Designing a minibinder against a DJ-1/PfpI domain-containing protein

A phenylalanine on one helix of the target, a DJ-1/PfpI domain-containing protein, meets two helices of the starting 64-residue minibinder. Other aromatic and charged side chains surround it.

Target sequence: MALKGKRVAIILDFTYEDLEVCYPQIRLQEEGAEVKHISLHKPGTKVTGKYGYPTLVDQHISDANPADFDAVICPGGFAPDYYRRDAAMKDFVTNCFLKSKPVAAICHGPWMLCSARKSLNGGCPESRQPLCKGLKVTAFHAIKDDLENAGAEFVDAPVVVDRNVITSRTPKDLVPWTLAIIEALKYK

Starting binder: QSEHAEEIRHIAGYIESESAGKSPGERRAIVQFVRQMAAVRIADIRADPDVSPEDRALLERALQ

Predicted complex (target, then binder):
């Protein structure tokens, strides 16, 4: 199994796009990865997707150490507008980015790249800049302006890979998006 | 207690947090956004007979 020993965090909050959580979870597990759902809700909470599928929280964000994970996945739906506000969630994603671990986001999930910072060091100029500034990204079309206003170059494509940031647009892109995540994890 | 109780508090909490200190027009826009993004969830909650009267009232007040 190509991802044996790899550990992937999927950020989980209410009204997530059901396929954008469930498909990469199952696909990565098929490759031998361990997948954990990280949330602002208590472990064991049933978090329902946009269409009602329940996923259980594995860890609260306060107990999630970025060093324990090889990648982070930011799914879409309404969930990103909840989770991108939280300082610990933003710092988790920034930590993964700074350590050159895959940071993957799909649909509305790239909103997190507007909210997370390029640096954890509050005294440096990069700490005031969105993570996505200067990156080529894609997303659900409705948030293109948000990404451009945050300083990203928006590219309308099924998958955009820039450094360790892997973005896609909608569930129609799940297959190539998840394949790109697998490839990035295989080489680290 | 319904399995939707935490979800209802989450929806209502979002609206109250986002609308705090804002005009009635801004609140209406926030509620409209929530209605659009969580339409299926709101419909499922409204259809669930196990939702308590208290939780149902919380949701309906928030959506006004």
């Amino acid at each position: 199994m190509a991802l044996k020993g790899k550990r992937v965090a999927i950020i989980l909050d209410f009204t997530y796009e059901d396929l954008e959580v469930c498909y990469p979870q199952i696909r990565l597990q098929e490759e031998g990865a361990e997948v954990k759902h990280i949330s602002l809700h208590k472990p064991g909470t049933k978090v329902t997707g946009k269409y009602g599928y329940p996923t259980l929280v594995d860890q609260h964000i306060s107990d999630a150490n970025p060093a324990d994970f090889d990648a982070v996945i930011c799914p879409g739906g309404f969930a990103p507008d909840y989770y991108r506000r939280d300082a610990a969630m933003k710092d988790f994603v920034t930590n993964c980015f700074l350590k050159s671990k895959p940071v993957a986001a799909i649909c509305h999930g790239p909103w997190m790249l507007c909210s997370a910072r390029k640096s954890l060091n509050g005294g440096c100029p990069e700490s005031r800049q969105p993570l996505c500034k200067g990156l080529k990204v894609t997303a659900f079309h409705a948030i293109k302006d948000d990404l451009e206003n945050a300083g990203a170059e928006f590219v309308d494509a099924p998958v955009v890979v820039d450094r360790n940031v892997i973005t896609s647009r909608t569930p129609k892109d799940l297959v190539p998006w998840t394949l790109a995540i697998i490839e990035a994890l295989k080489y680290k | 207690q319904s399995e939707h109780a935490e979800e209802i508090r989450h929806i209502a909490g979002y609206i109250e947090s986002e609308s705090a200190g804002k005009s009635p027009g801004e609140r209406r826009a926030i509620v409209q956004f929530v209605r659009q993004m969580a339409a299926v969830r709101i419909a499922d909650i409204r259809a669930d007979p196990d939702v308590s009267p208290e939780d149902r009232a919380l949701l309906e007040r928030a959506l006004q």

All structures and binding effects here are computed predictions, and none was measured.

That residue is target Phe78. Each trial mutates the reference, meaning the best design so far, and is judged against it. Mutated residues always belong to the binder, and the partners they contact belong to the target.

Trial 1. Problem: Glu6 rests on Phe14 and hydrogen-bonds to His41, Phe33 lies against Phe78, and Val40 meets Tyr51. Are p.Glu6Val, p.Phe33Arg and p.Val40Pro together harmful or helpful to the complex? Solution: Helpful, by prediction, and all three enter the reference. Val6 keeps Phe14, Arg33 forms a salt bridge with Asp81, and Pro40 covers Lys50 and Tyr51. Binder Ser17, Met37 and Arg41 newly reach Arg85, His108 and Thr15, respectively. Charge pairing and broader packing may both contribute.

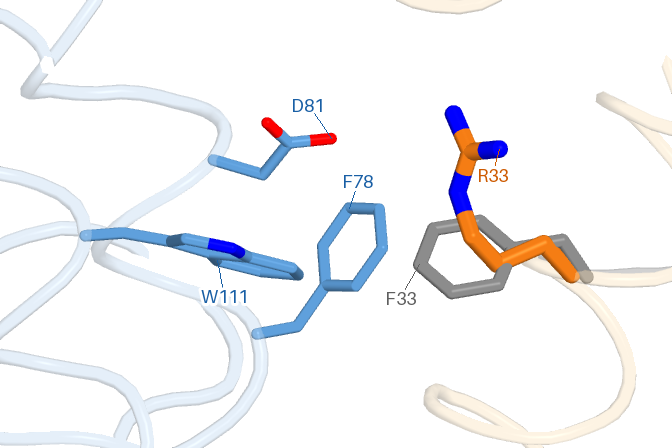
The p.Phe33Arg site, with the old side chain gray, the new one orange, and target Phe78, Asp81 and Trp111 blue. These views use one predicted model apiece and draw its polar contacts as dashes; the text follows the consensus of the predictions, so the two can differ.

Trial 2. Problem: Glu7 touches Phe14, Arg41 touches Thr15 and Lys50, and both hydrogen-bond to Thr48, while Glu18 pairs with Arg85. Does the p.Glu7Gln, p.Glu18Asn, p.Arg41Asn variant weaken or strengthen the association? Solution: It greatly weakens the predicted association and is dropped. No reliable binding arrangement emerges, perhaps because three charges disappear and asparagine lacks arginine's reach.

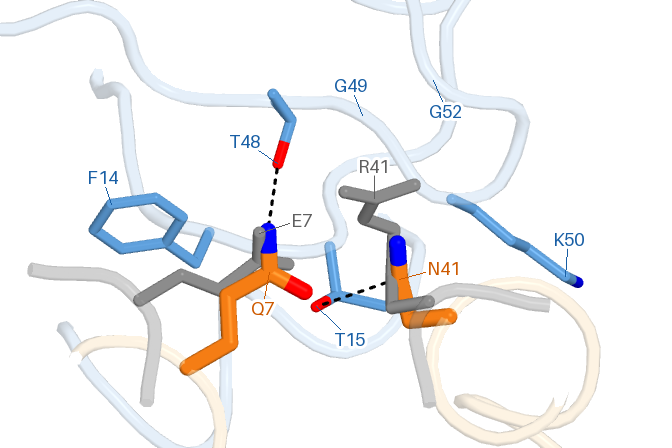
Mutations p.Arg41Asn and p.Glu7Gln beside target Phe14, Thr15, Thr48 and Lys50.

Trial 3. Problem: Glu18 forms a salt bridge with Arg85, and Ala38 grazes Thr15. Do p.Glu18Ala and p.Ala38Leu damage binding? Solution: They don't; predicted binding improves, and both are kept. Ala18 hardly reaches Arg85, but Leu38 settles against Thr15 and Phe78, and binder His10 adds packing with Asp13. The salt bridge appears dispensable here, possibly offset by the added packing.

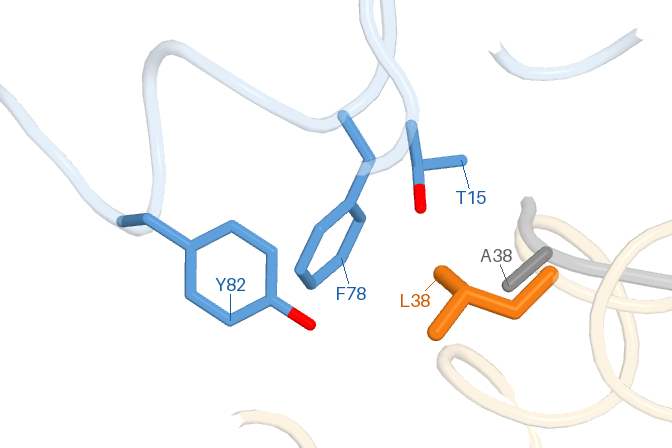
Mutation p.Ala38Leu beside target Thr15, Phe78 and Tyr82.

Trial 4. Problem: Ser17 and Ala18 only brush Arg85, as Val34 does Phe78. Are p.Ser17Gly, p.Ala18Glu and p.Val34Ile harmful or helpful? Solution: Very harmful to the modelled complex, so the reference stands. The binder's placement becomes uncertain. Earlier designs tolerate Glu18, so suspicion falls more on helix-loosening glycine or the bulkier isoleucine.

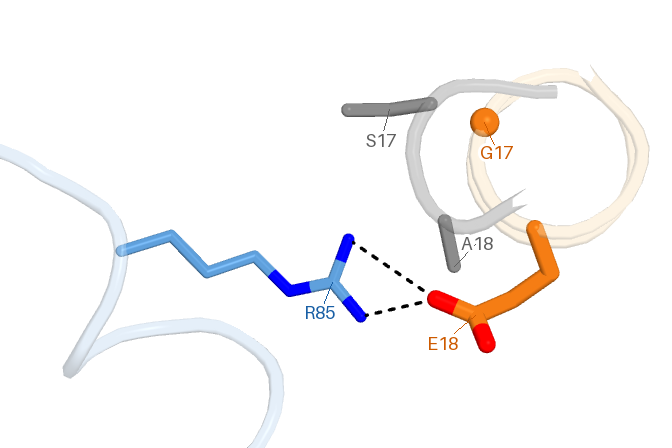
Mutations p.Ala18Glu and p.Ser17Gly near target Arg85.

Trial 5. Problem: Ala5 has no steady partner, Ile11 skims Tyr82, and Leu38 presses on Thr15 and Phe78. Does the p.Ala5Pro, p.Ile11Met, p.Leu38Ala variant weaken or strengthen the association? Solution: It strengthens the predicted association and becomes the reference. Pro5 still lacks a partner, Met11 skims Tyr82, and Ala38 only grazes Thr15. Binder Val34 now lies against Phe78, while binder Glu3 trades its salt bridge with Lys46 for packing. These contacts do not clearly explain the gain.

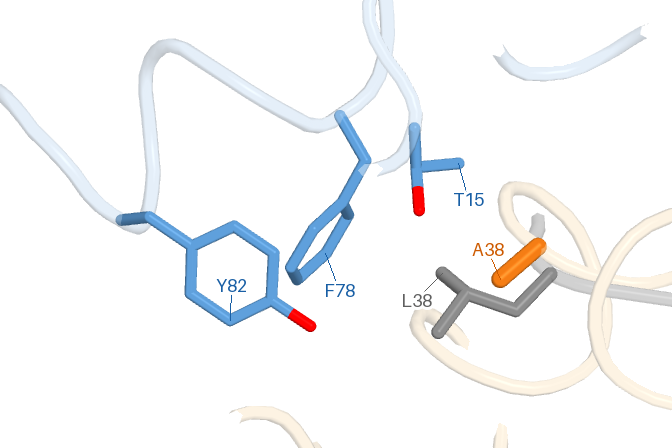
Mutation p.Leu38Ala beside target Thr15, Phe78 and Tyr82.

Trial 6. Problem: Glu7 rests on Phe14, and Arg33 now only brushes Asp81 and Trp111. Do p.Glu7Ser and p.Arg33Lys damage binding? Solution: They do; predicted binding suffers badly, and neither is kept. No dependable complex emerges. Lysine preserves the positive charge, so serine's shorter reach toward Phe14 is a plausible but unproven cause.

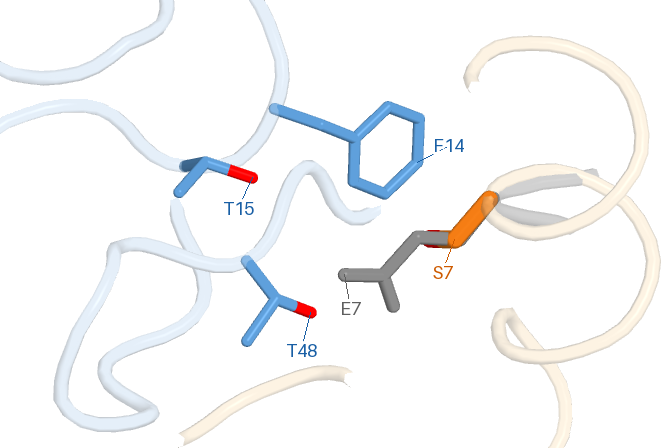
Mutation p.Glu7Ser, overlaid on the reference pose, near target Phe14, Thr15 and Thr48.

Trial 7. Problem: Val6 contacts Phe14, Met11 skims Tyr82, and Arg41 lies along Thr15, Thr48 and Lys50. Are p.Val6Arg, p.Met11Tyr and p.Arg41Leu harmful or helpful? Solution: Strongly harmful, by prediction, and all are discarded. The binder cannot be placed with confidence. Leucine may suit the polar threonine patch poorly, though either enlarged side chain on the first helix could also interfere.

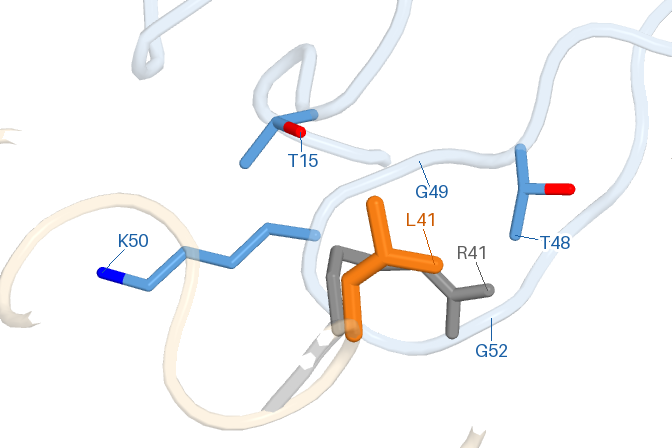
Mutation p.Arg41Leu, overlaid on the reference pose, near target Thr15, Thr48 and Lys50.

Trial 8. Problem: His10 hydrogen-bonds to Asp13 amid Phe14, His41 and Tyr82; Met37 touches Phe78 and His108; Arg41 spans Thr15, Thr48 and Lys50. Does the p.His10Thr, p.Met37Thr, p.Arg41Thr variant weaken or strengthen the association? Solution: It sharply weakens the computed association, and the reference stays. No trustworthy arrangement results. Short, branched threonines probably fail to reach as far and may also destabilize the helices.

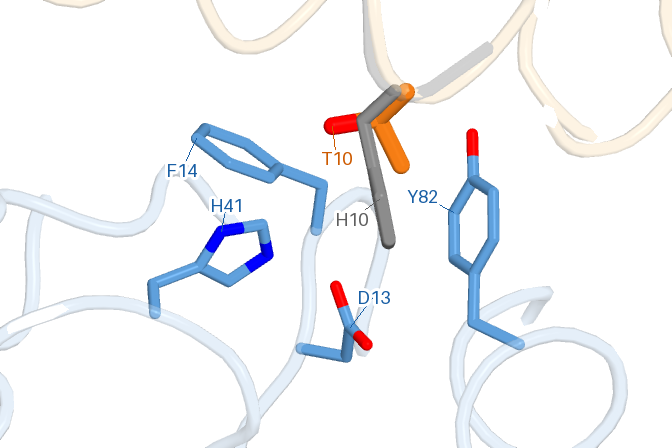
Mutation p.His10Thr, overlaid on the reference pose, among target Asp13, Phe14, His41 and Tyr82.

Trial 9. Problem: Tyr14 nestles among Phe78, Tyr82 and Arg85 and hydrogen-bonds to Asp81; Ala38 grazes Thr15; Pro40 meets Lys50 and Tyr51. Do p.Tyr14Arg, p.Ala38Lys and p.Pro40Ile damage binding? Solution: They do; expected binding suffers severely, and none is retained. The new contacts are uncertain. Replacing an aromatic ring with a positive charge beside target Arg85 may be part of the cost.

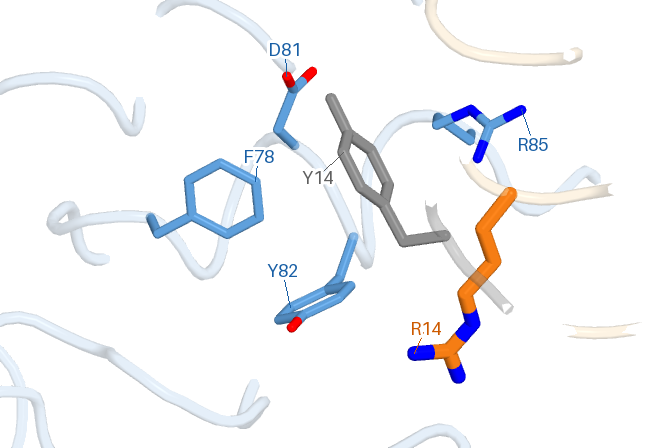
Mutation p.Tyr14Arg, overlaid on the reference pose, among target Phe78, Asp81, Tyr82 and Arg85.

Trial 10. Problem: Glu7 leans on Phe14, and Met11 lightly touches Tyr82. Are p.Glu7Pro and p.Met11Phe harmful or helpful? Solution: Very harmful in the prediction, leaving the reference unchanged. The binder finds no convincing position. Proline is tolerated at binder positions 5 and 40, but at 7 it may distort the helix approaching His10. Phenylalanine could add crowding.

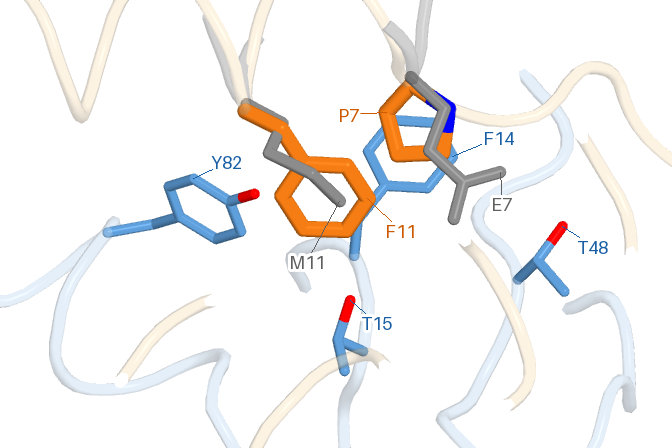
Mutations p.Glu7Pro and p.Met11Phe, overlaid on the reference pose, near target Phe14 and Tyr82.

Trial 11. Problem: Val6 sits against Phe14, and Arg41 against Thr15, Thr48 and Lys50. Does the p.Val6Ile, p.Arg41Thr variant weaken or strengthen the association? Solution: It greatly weakens the predicted association and is set aside. Ile6 keeps Phe14, while Thr41 makes only a hydrogen bond to the Lys50 backbone. Binder Glu7 gains a hydrogen bond to Thr48, and binder His10 loses packing with Asp13. The new bonds apparently cannot replace arginine's broad contact, although neither mutation is tested alone.

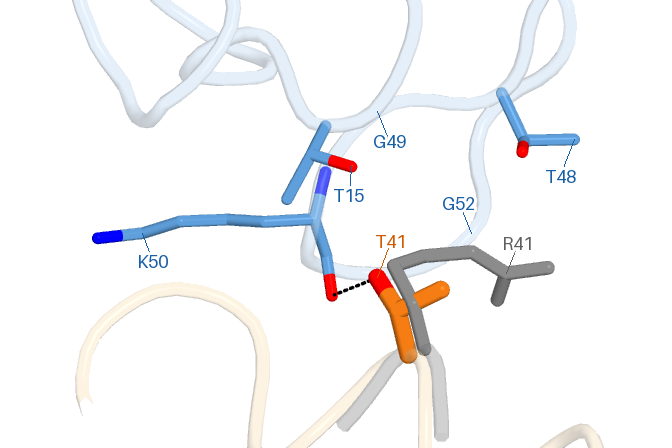
Mutation p.Arg41Thr beside target Thr15, Thr48 and Lys50.

Trial 12. Problem: His10 engages Asp13, Phe14, His41 and Tyr82; Ser17 hydrogen-bonds to Arg85; Arg33 brushes Asp81 and Trp111. Do p.His10Ser, p.Ser17Arg and p.Arg33Trp damage binding? Solution: They do; predicted binding suffers, and the reference holds. Ser10 retains only Tyr82, and Arg17 has no steady partner. Trp33 lies against Phe78 and Trp111 and hydrogen-bonds to Asp81, while binder Met37 swaps His108 for Gly77. Losses on the first helix seem to outweigh tryptophan's new contacts.

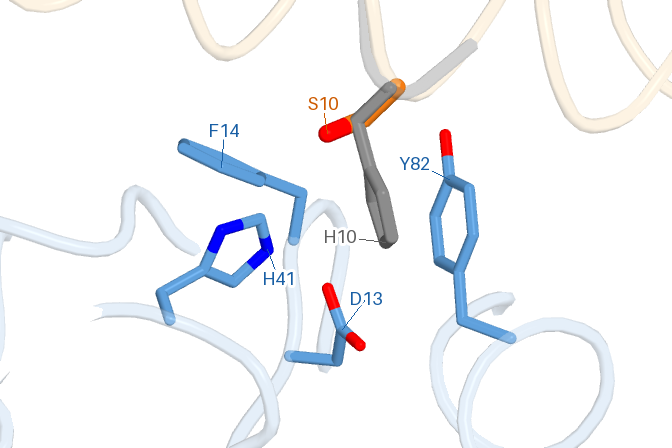
Mutation p.His10Ser among target Asp13, Phe14, His41 and Tyr82.

Trial 13. Problem: Tyr14 contacts Phe78, Asp81, Tyr82 and Arg85; Ser17 hydrogen-bonds to Arg85; Arg33 skims Asp81 and Trp111. Are p.Tyr14Pro, p.Ser17Asp and p.Arg33Ile harmful or helpful? Solution: Severely harmful to the computed complex, and none carries forward. Its geometry is unreliable. A mid-helix proline probably disrupts the backbone, besides removing tyrosine's ring and hydroxyl.

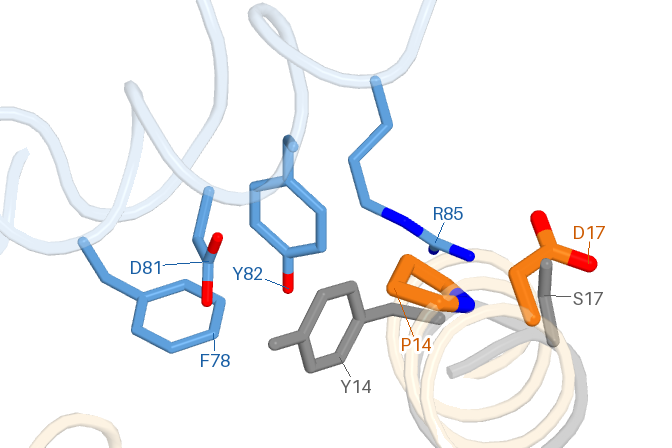
Mutations p.Tyr14Pro and p.Ser17Asp, overlaid on the reference pose, near target Phe78, Asp81, Tyr82 and Arg85.

Trial 14. Problem: His10 and Tyr14 flank Tyr82 and hydrogen-bond to Asp13 and Asp81, respectively, while Arg33 grazes Asp81 and Trp111. Does the p.His10Gln, p.Tyr14Asp, p.Arg33Tyr variant weaken or strengthen the association? Solution: It drastically weakens the modelled association and is rejected. No clear binding mode remains. Losing both rings likely costs packing, and Asp14 may repel target Asp81.

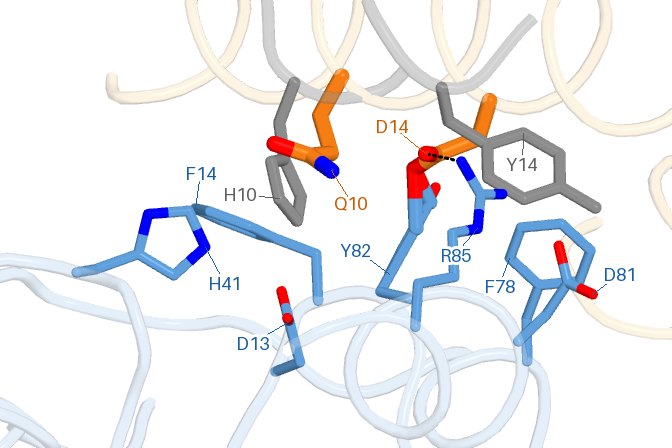
Mutations p.Tyr14Asp and p.His10Gln among target Asp13, Phe14, Phe78, Asp81 and Tyr82.

Trial 15. Problem: Glu3 touches Thr45 and Lys46, Glu7 meets Phe14, and Met37 rests on Phe78 and His108. Do p.Glu3Ile, p.Glu7Asn and p.Met37Ile damage binding? Solution: They do; predicted binding suffers heavily, and all are dropped. The binder's position is unresolved. Each replacement has less reach, and branched isoleucine may not fit where flexible methionine does.

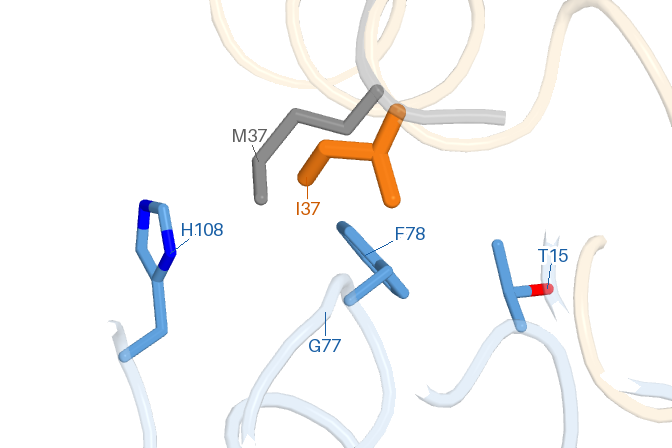
Mutation p.Met37Ile, overlaid on the reference pose, near target Gly77, Phe78 and His108.

Trial 16. Problem: His10 fits among Asp13, Phe14, His41 and Tyr82; Pro40 covers Lys50 and Tyr51; Arg41 spans Thr15, Thr48 and Lys50. Are p.His10Tyr, p.Pro40Gln and p.Arg41Leu harmful or helpful? Solution: Very harmful, by prediction, so the reference remains. No credible placement appears. Tyrosine may be too large for histidine's niche, and losing Arg41 again accompanies a steep decline.

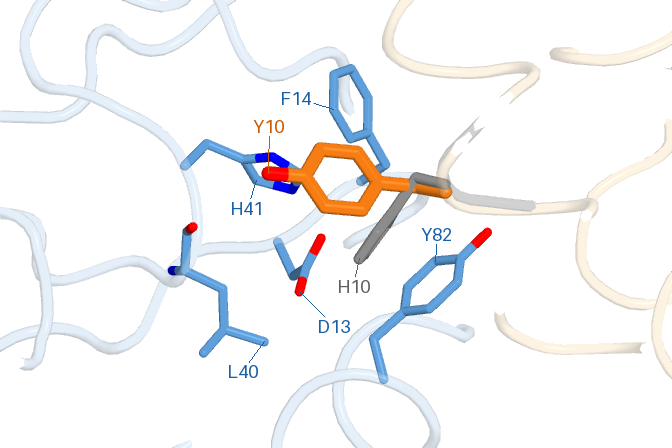
Mutation p.His10Tyr, overlaid on the reference pose, among target Asp13, Phe14, His41 and Tyr82.

The best design overall comes from trial 5 and is predicted to bind far better than the start, with a confidently modelled interface. It carries p.Ala5Pro, p.Glu6Val, p.Ile11Met, p.Glu18Ala, p.Phe33Arg and p.Val40Pro.

Final binder: QSEHPVEIRHMAGYIESASAGKSPGERRAIVQRVRQMAAPRIADIRADPDVSPEDRALLERALQ

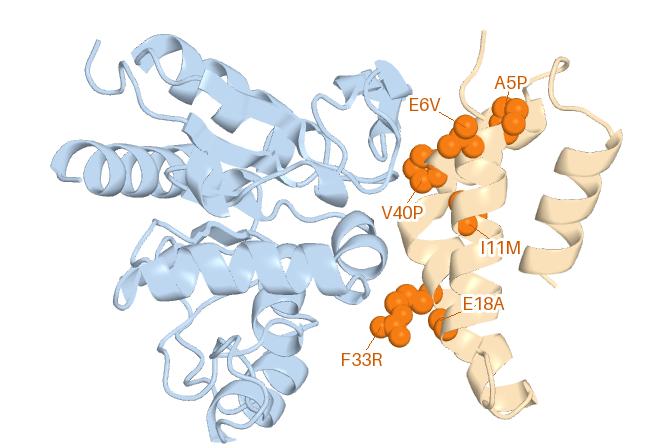
The whole final complex, with the target pale blue, the binder pale orange, and side chains that differ from the start as orange spheres.

What does this target want from a binder? Because the mutations come in groups, preferences at single positions are inferences. On the first helix, the predictions favor rings that also hydrogen-bond: His10 bonding to target Asp13 among aromatic neighbors, and Tyr14 bonding to target Asp81 beside Phe78 and Tyr82. Binder Val6 and Glu7 cover target Phe14, and the small, polar Ser17 meets target Arg85.

On the second helix, they favor nonpolar Val34 and flexible Met37 against target Phe78, compact Pro40 at target Lys50 and Tyr51, and long Arg41 across target Thr15, Thr48 and Lys50. Every variant that replaces binder Glu7, His10, Tyr14, Ser17, Met37 or Arg41 is predicted to fare worse. The predictions particularly disfavor shortening these side chains, placing proline at 7 or 14, or giving up these contacts to gain others.